Mutations in a minibinder designed against small ribosomal subunit protein uS5c

Target, uS5c from Ochrophyta: MVQEKNTNRNNNRANTNWVRKVVKVRRITKVVKGGKKLRFGALVIIGNEKGLVGVGVGKADDVVEAVKKAANDGRRNLIMVPLTKTFSIPHVSTGQFGASNVLLKPASAGSGVIAGGSVRTLLEAAGVQNIMAKQLGSNNLLNNARATVCALQALKTLK

Starting binder, 65 residues: DDDDEIAEILSQIANLLIFEGDKELLKELLKAFKKYVSEETLEKYIEIFKKYLSDEEIEKILKEN

In silico complex, binder last:
């Protein structure tokens, strides 16, 4: 007989270093028989500030559940950012998602994260400390976050 | 479902809604606070809501179930 594991705490080590940033909550009105029902949508960025970051979305009948679903969605879609010694990226990259385009440029130590909206939140959650980002096109928070993920995934570590 | 974890989520949302000026959704958020966290935890975080909601509005929401 294999002994049953009582280790429902596999997430404890991940949770000690994780940031969860709620970027947007919106009201969703759903028309059902008998009237209207209020639902919530949430956009969440999750990361460990050590290169792992994810973007998640969730919808639910209450706002806490929507955020939890979005966080779980982000955890299922983590990417690894190849951070340099100065906590920047190794080279220029672009990413596209929908009508959003994001351009990422390395920056020297001390520059900070020069970005706005969901792009800045995502880069900070990934642990990037020195970068310049430019949003080209749509100002949609989700699409800009996903375009940033695409730009980060295209990064190459050249030795 | 830790009381502190849920309160942290709700406080992040509250700050977003105050910045955006969405008073009606902030009221819905206060209802969620009452549903998910203890009264002791609610009292720690209620000051965020007082920045934008009147004492009368808060009391009305807290009396609802």
């Amino acid at each position: 007989m294999v002994q049953e594991k009582n280790t429902n705490r596999n997430n404890n080590r991940a949770n000690t270093n994780w940031v969860r940033k709620v970027v947007k909550v919106r009201r969703i009105t759903k028309v059902v028989k008998g009237g209207k029902k209020l639902r919530f949508g949430a956009l969440v960025i999750i990361g460990n500030e050590k290169g792992l970051v994810g973007v998640g979305v969730g919808k639910a009948d209450d706002v806490v559940e929507a955020v939890k679903k979005a966080a779980n969605d982000g955890r299922r879609n983590l990417i690894m950012v190849p951070l340099t010694k100065t906590f920047s990226i190794p080279h220029v990259s672009t990413g596209q998602f929908g009508a959003s385009n994001v351009l990422l440029k390395p920056a020297s130590a001390g520059s900070g994260v020069i970005a706005g909206g969901s792009v800045r939140t995502l880069l900070e959650a990934a642990g990037v400390q020195n970068i310049m980002a430019k949003q080209l096109g749509s100002n949609n928070l989700l699409n800009n976050a996903r375009a940033t993920v695409c730009a980060l995934q295209a990064l190459k570590t050249l030795k | 479902d830790d009381d502190d974890e849920i309160a942290e989520i709700l406080s992040q949302i509250a700050n977003l809604l105050i910045f955006e000026g969405d008073k009606e959704l902030l009221k819905e958020l206060l209802k969620a606070f009452k549903k998910y966290v203890s009264e002791e935890t609610l009292e720690k975080y209620i000051e965020i809501f007082k920045k934008y909601l009147s004492d009368e509005e808060i009391e009305k929401i807290l009396k609802e179930n």

The site combines target strands bearing Val22, Val23, Val25, Leu38 and Phe40 with a target helix bearing Val63, Val64 and Val67. Among these nonpolar groups lie the target's charged Arg20, Lys24, Arg27, Asp62 and Lys68. The starting binder meets this surface with helices 1 and 2. All structures and binding outcomes here are computational predictions, and none comes from an assay. Below, residues belong to the binder unless assigned to the target.

1. With p.Asp1Ser and p.Ala7Met included, the binder is predicted to outbind the starting design. Neither position 1, in the terminal loop, nor position 7, in helix 1, holds a stable target contact before or after. Elsewhere, Glu5 gains packing against target Arg20, and Ile9 against target Val64 and Lys68. The benefit may be an indirect adjustment of helix 1, which cannot be assigned to either mutation alone. Both are carried forward.

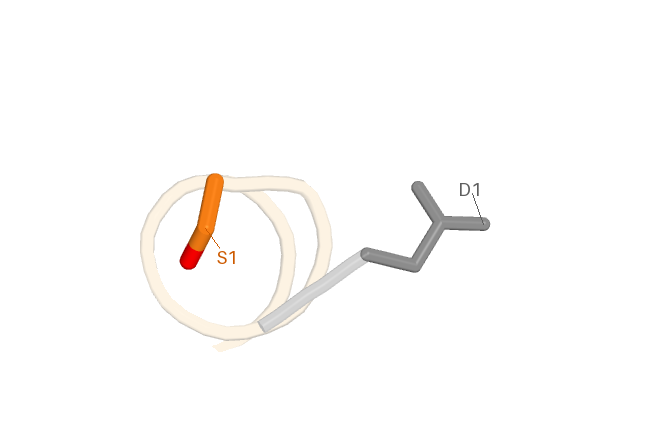
The p.Asp1Ser site, with the old binder overlaid on the new pose, the old side chain gray and the new one orange; target residues, blue in close-ups, are too distant to appear. Throughout, dashed lines are the polar contacts of just the one model drawn; only those that persist from model to model count as bonds in the text.

2. This variant models p.Glu5Ser with p.Leu16Ala, and the pair appears to impair binding severely relative to the best design so far. In helix 1, Glu5 forms a salt bridge with target Arg20, while Leu16 rests against target Val22 and Val23. The short replacements only graze these partners, suggesting a loss of nonpolar coverage and charge pairing. Neither is kept.

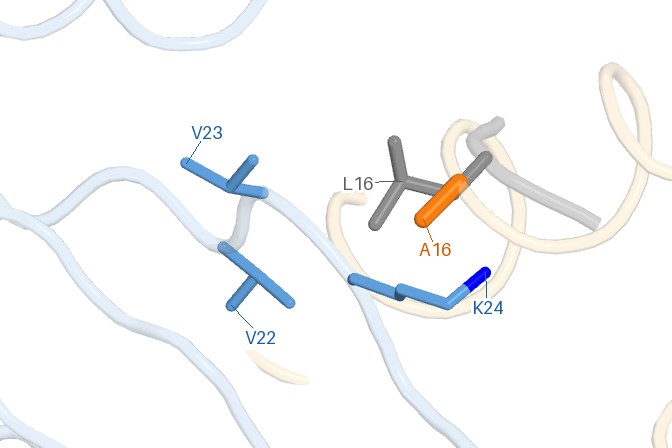
The p.Leu16Ala site beside target Val22, Val23 and Lys24.

3. Together, p.Glu8Arg and p.Ile13Arg render the binder far less potent in predicted binding, and both are discarded. Before mutation, these helix 1 positions pair with target Arg20 and cover target Val25, Val63 and Val67, respectively. The variant cannot be placed reliably, so its contacts are unknown. Charge repulsion at position 8 and burial of a charge at position 13 are plausible causes.

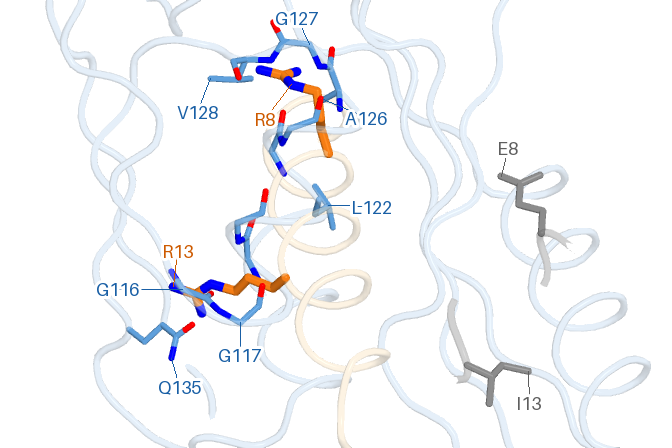
The p.Ile13Arg and p.Glu8Arg sites, with the variant overlaid on the earlier design's pose and target residues including Val119, Arg120, Leu123 and Glu124.

4. Carrying p.Leu16Trp and p.Glu24Arg, the binder is expected to fall far short of the best design so far, which stands. No dependable bound arrangement emerges. Tryptophan may be too bulky where Leu16 meets target Val22 and Val23, and arginine at position 24 in helix 2 may repel target Arg27, which Glu24 lightly brushes.

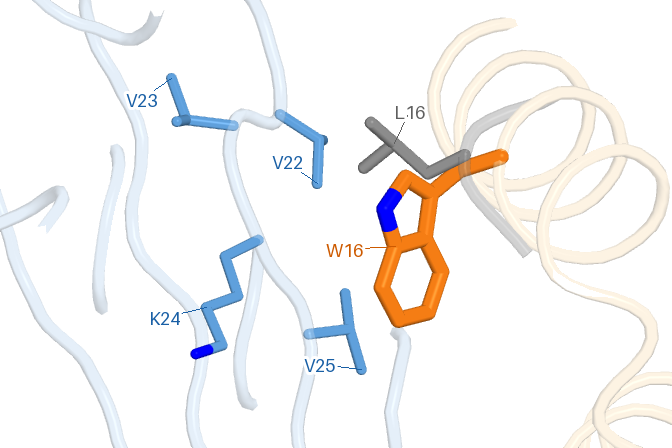
The p.Leu16Trp site with target Val22, Val23, Lys24 and Val25.

5. Modeled here are p.Ile9Val and p.Glu24Trp, which appear to weaken binding and are dropped. The smaller Val9 retains target Arg20 and Val67 but no longer reaches target Val64 and Lys68. Trp24 spreads over target Arg27, Leu38 and Phe40, while Leu25 loses its packing against that arginine. The added aromatic surface apparently fails to offset these losses.

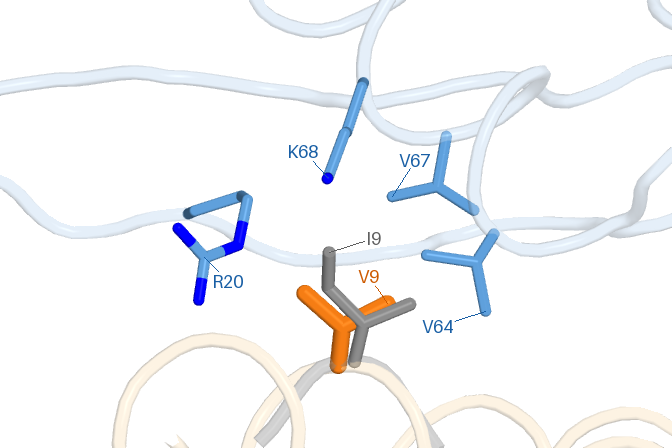
The p.Ile9Val site with target Arg20, Val64, Val67 and Lys68.

6. The mutations p.Glu5His and p.Ile9Lys make predicted binding much weaker, and neither is retained. The binder's placement becomes uncertain. Histidine removes an acidic partner of target Arg20, and lysine puts a positive charge where Ile9 lies among target Arg20, Val64, Val67 and Lys68. That mixture of nonpolar and basic groups probably suits lysine poorly.

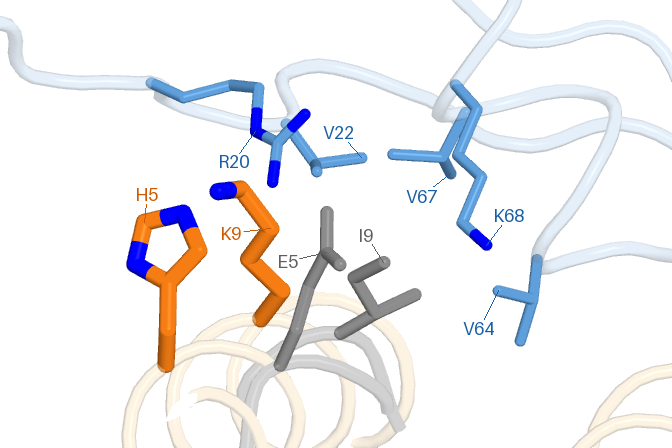
The p.Ile9Lys and p.Glu5His sites with target Arg20, Val22, Val64, Val67 and Lys68.

7. With p.Glu5Phe and p.Glu8Asp present, the binder is predicted to underperform the best design so far, which is unchanged. Phe5 lies against target Arg20 and Lys68 but cannot form a salt bridge, whereas Asp8 preserves its pairing with target Arg20. Ile9 loses contact with target Arg20, Val64 and Lys68, so the new packing may come at its expense.

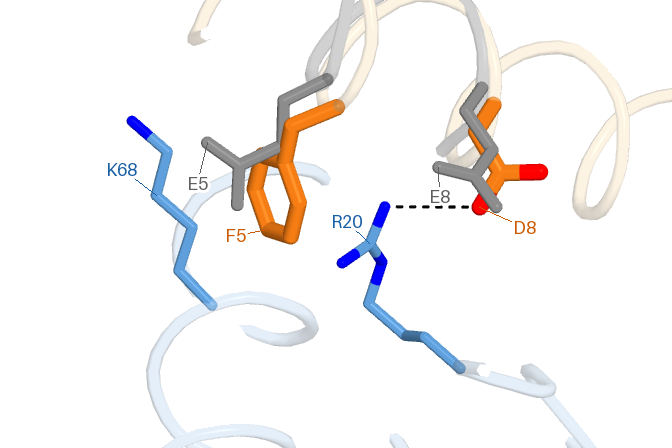
The p.Glu5Phe and p.Glu8Asp sites with target Arg20 and Lys68.

8. This model combines p.Leu25Ala and p.Lys35Glu in helix 2, and binding appears to suffer. Leu25 covers target Arg27 and Phe40, whereas alanine scarcely reaches the arginine. Glu35 gives up the salt bridge from Lys35 to target Asp62, and the Tyr36 hydrogen bond to that aspartate also disappears. Lost packing and a charge mismatch may both contribute. The pair is set aside.

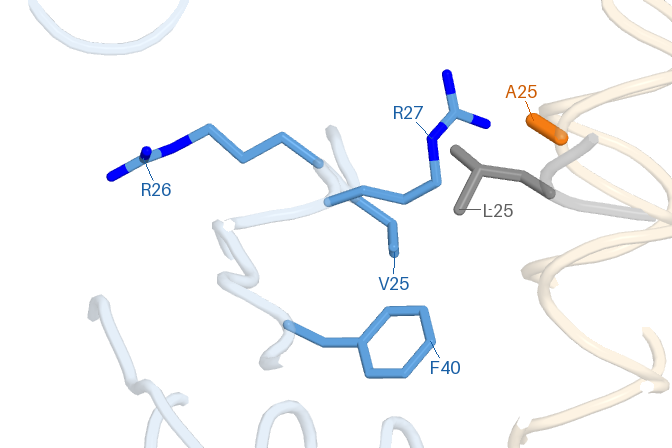
The p.Leu25Ala site with target Val25, Arg26, Arg27 and Phe40.

9. Jointly, p.Leu25Met, p.Glu28Asp and p.Ile48Thr render the binder more potent in computed binding. Met25 keeps target Arg27 and Phe40 and also reaches target Val25, which Leu17 now contacts too. Asp28, in helix 2, leaves target Leu38, stays against target Phe40 and forms a salt bridge with target Arg27. Position 48 in helix 3 remains off the interface. Flexible methionine may fit the strand surface better, although its effect is not isolated. All three mutations are carried forward.

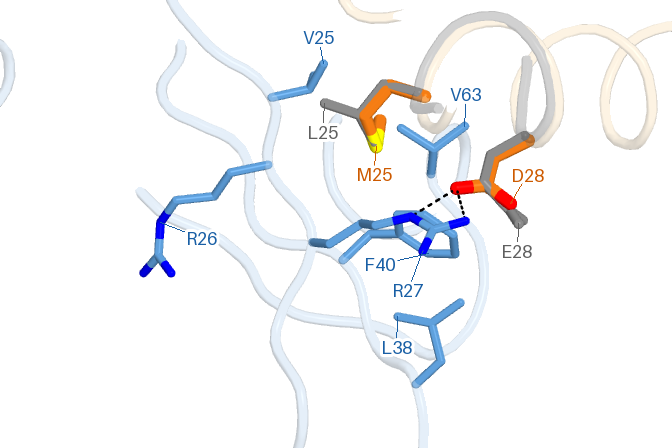
The p.Leu25Met and p.Glu28Asp sites with target residues including Val25, Arg27, Leu38 and Phe40.

10. When p.Leu16Ile and p.Tyr36Ser are included, the binder is expected to bind less well than the best design so far. Ile16 preserves contact with target Val22 and Val23. In helix 2, however, Ser36 loses the tyrosine's hydrogen bond to target Asp62 and its packing against target Asp62 and Val64, and the Lys35 salt bridge also goes. Removal of the tyrosine seems the likelier cause. Neither mutation is kept.

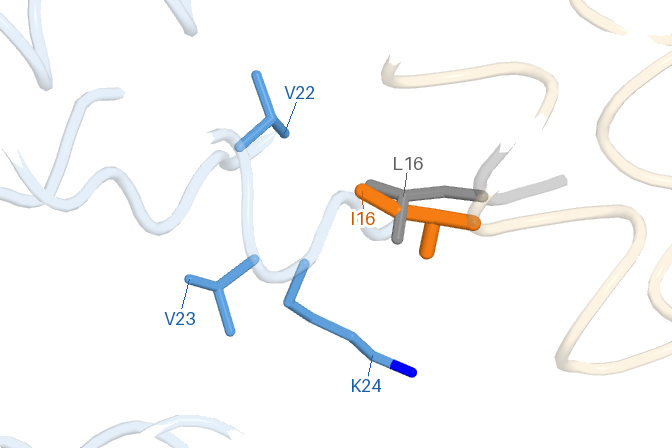
The p.Leu16Ile site with target Val22, Val23 and Lys24.

11. Modeled in this case are p.Glu5Ile and p.Asp28Leu, which appear to leave binding about the same and are not adopted. Ile5 only skims target Arg20. Leu28 replaces the salt bridge to target Arg27 with packing across target Arg27, Leu38 and Phe40. Either the original charge pairs are dispensable, or the added nonpolar contact compensates for them.

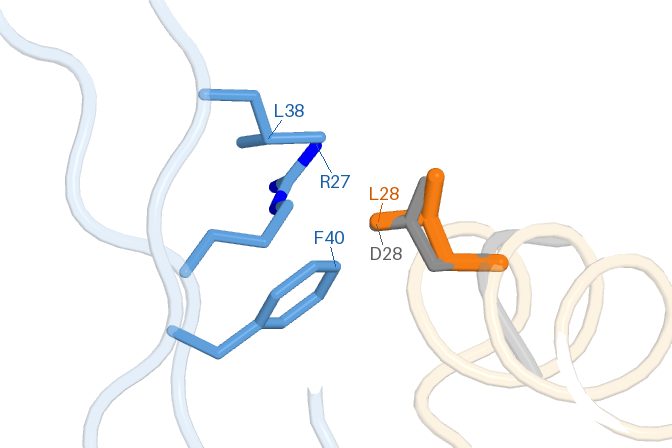
The p.Asp28Leu site with target Arg27, Leu38 and Phe40.

12. The combination of p.Glu8Asp, p.Leu17Phe and p.Met25Leu makes predicted binding far weaker and is discarded. Asp8 still pairs with target Arg20, but Phe17 in helix 1 loses target Val25, and Leu25 retains only a glancing contact with target Arg27. The binder shifts, and Ile13 also leaves target Val25. Uncovering this valine plausibly accounts for much of the decline.

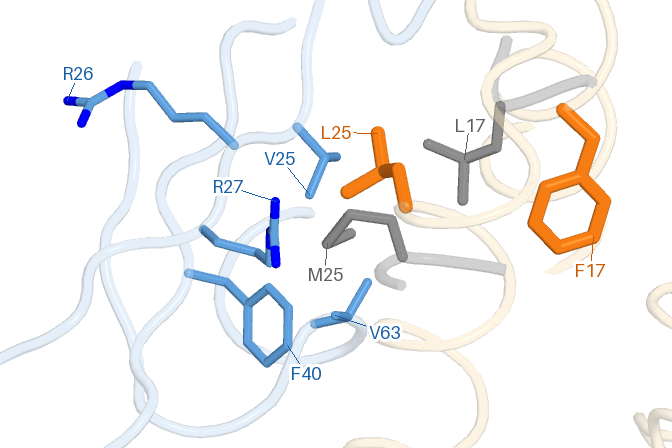
The p.Met25Leu and p.Leu17Phe sites with target Val25, Arg26, Arg27, Phe40 and Val63.

13. With p.Glu5Phe and p.Glu8Thr, the binder is predicted to trail the best design so far, which stands. Phe5 again lies against target Arg20 and Lys68, while Thr8 makes no lasting contact, so neither position offers the arginine a salt bridge. Ile9 loses target Arg20 and Val64, as in variant 7, suggesting that the phenyl ring disturbs its neighbor.

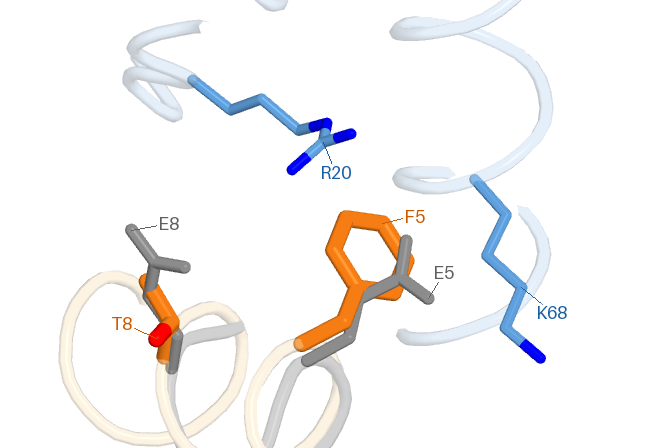
The p.Glu5Phe and p.Glu8Thr sites with target Arg20 and Lys68.

14. This variant models p.Leu16Gln with p.Glu24Ala, and the pair appears to impair binding. Gln16 exchanges packing against target Val22 and Val23 for contact with target Lys24 and a hydrogen bond to the backbone of target Val25. Glu24 forms a salt bridge with target Arg27 in the best design so far, whereas Ala24 offers only a backbone hydrogen bond. These hydrogen bonds seem inadequate replacements, and both mutations are dropped.

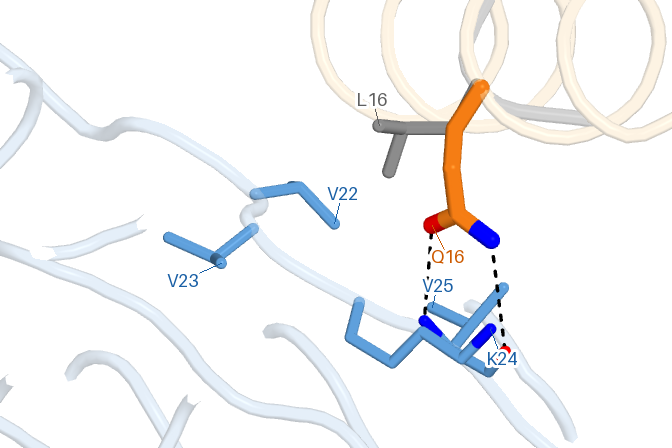
The p.Leu16Gln site with target Val22, Val23, Lys24 and Val25.

15. Together, p.Ile9Met, p.Glu20Met and p.Glu24Lys render the binder much less potent in modeled binding. Of the isoleucine's partners, Met9 keeps only target Val67. Met20 in helix 1 loses the salt bridge to target Lys24, and the binder's new Lys24 trades charge pairing with target Arg27 for packing and a backbone hydrogen bond. Poorer shape and charge matching probably combine. None is retained.

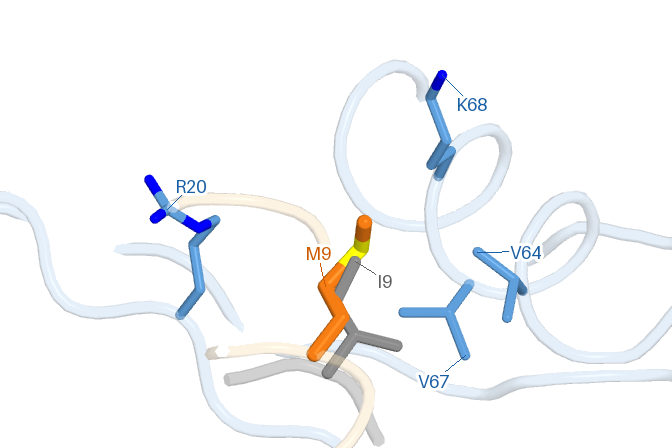
The p.Ile9Met site with target Arg20, Val64, Val67 and Lys68.

16. Once p.Ile9Asp and p.Leu17Tyr are included, predicted binding falls far below that of the best design so far. Asp9 pairs with target Arg20 and touches target Val67 but abandons target Val64 and Lys68, while Glu8 and Glu20 lose their salt bridges. Tyr17 stays against target Val25 and adds a hydrogen bond to its backbone. The cost of placing a carboxylate among valines may outweigh the new polar bonds. The pair is discarded.

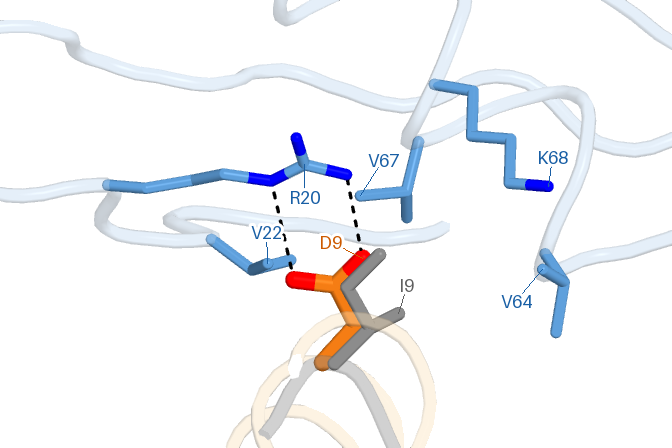
The p.Ile9Asp site with target Arg20, Val22, Val64, Val67 and Lys68.

17. Modeled here are p.Ile6Asp and p.Asp28Gln, which appear to leave binding essentially unchanged. In helix 1, Asp6 turns a marginal contact with target Lys68 into a salt bridge. Gln28 gives up the salt bridge to target Arg27 and rests against target Leu38 and Phe40. The gain and loss may cancel, or both may be small. Neither mutation is adopted.

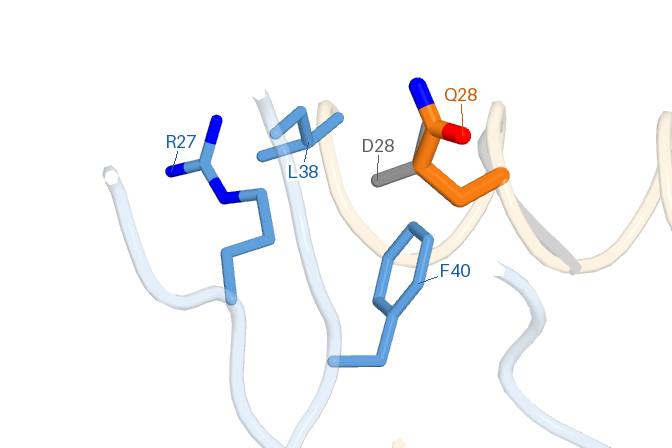
The p.Asp28Gln site with target Arg27, Leu38 and Phe40.

18. The helix 1 mutations p.Glu5Val, p.Ile9Leu and p.Leu10Phe make computed binding weaker and are not kept. Val5 touches target Arg20 without pairing charges, Leu9 retains only target Val67, and Phe10 loses the leucine's contact with target Val64. Although the replacements are all nonpolar, their shapes seem to fit this surface less well.

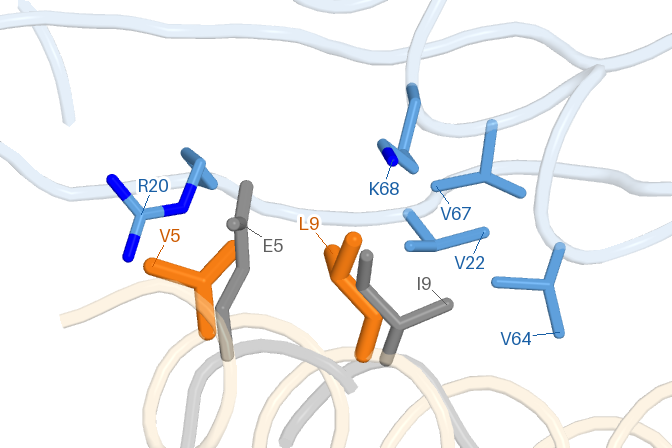
The p.Ile9Leu and p.Glu5Val sites with target Arg20, Val22, Val64, Val67 and Lys68.

19. With p.Ile13Leu and p.Tyr52His included, the binder is predicted to outbind the best design so far, and both are carried forward. Like isoleucine, Leu13 covers target Val25, Val63 and Val67. Position 52 in helix 3 has no persistent target contact in either form, and Leu16 loses target Val23. The contacts do not explain the improvement.

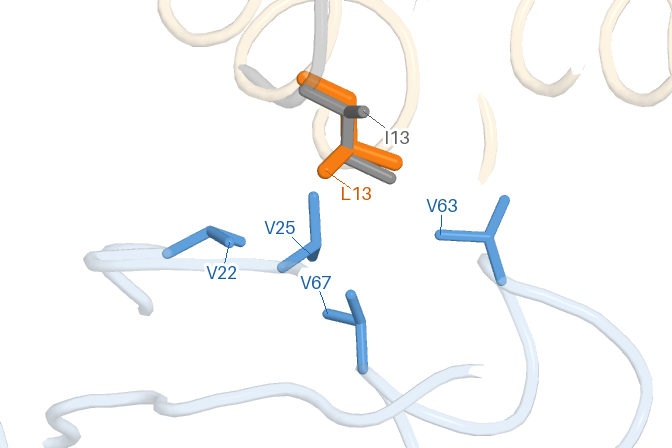
The p.Ile13Leu site with target Val22, Val25, Val63 and Val67.

Variant 19 is the best design overall, combining p.Asp1Ser, p.Ala7Met, p.Ile13Leu, p.Leu25Met, p.Glu28Asp, p.Ile48Thr and p.Tyr52His. It is predicted to bind far better than the starting design, and its interface is modeled with confidence.

Final binder: SDDDEIMEILSQLANLLIFEGDKEMLKDLLKAFKKYVSEETLEKYIETFKKHLSDEEIEKILKEN

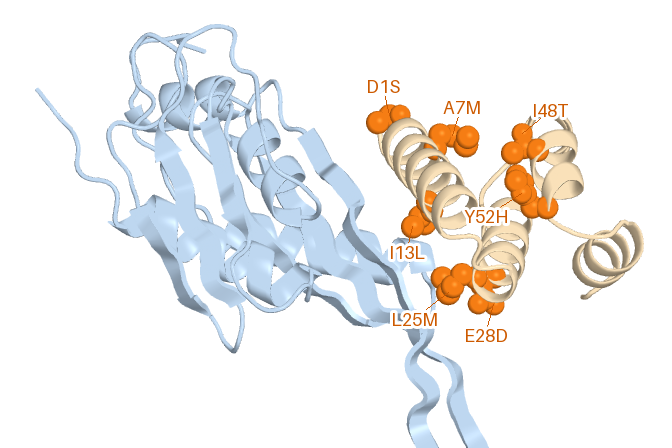
The whole final complex, with the target pale blue, the binder pale orange and side chains that differ from the start shown as orange spheres.

The predictions favor a closely fitted nonpolar center, although every variant changes several positions and individual preferences remain inferences. Ile9 spans target Arg20, Val64 and Val67, with Leu10 also against target Val64. Leu13, Leu17 and Met25 converge on target Val25, and the methionine extends to target Arg27 and Phe40. Leu16 lies along the strand, against target Lys24 in the final design.

Around this center, the predictions favor complementary polar groups: Glu5 and Glu8 for target Arg20, Glu20 for target Lys24, Glu24 and Asp28 for target Arg27, and Lys35 and Tyr36 for target Asp62. Gln12, never varied, hydrogen-bonds to the backbone of target Arg20 and Val22. Positions 5, 6 and 28 accept some alternatives in the combinations tested. The models disfavor variants that put charge at positions 9 or 13, replace Ile9 even with a similar side chain, introduce aromatic rings at positions 5, 10, 16 or 17, truncate positions 16, 25 or 36, or reverse the charges at positions 8, 24 or 35.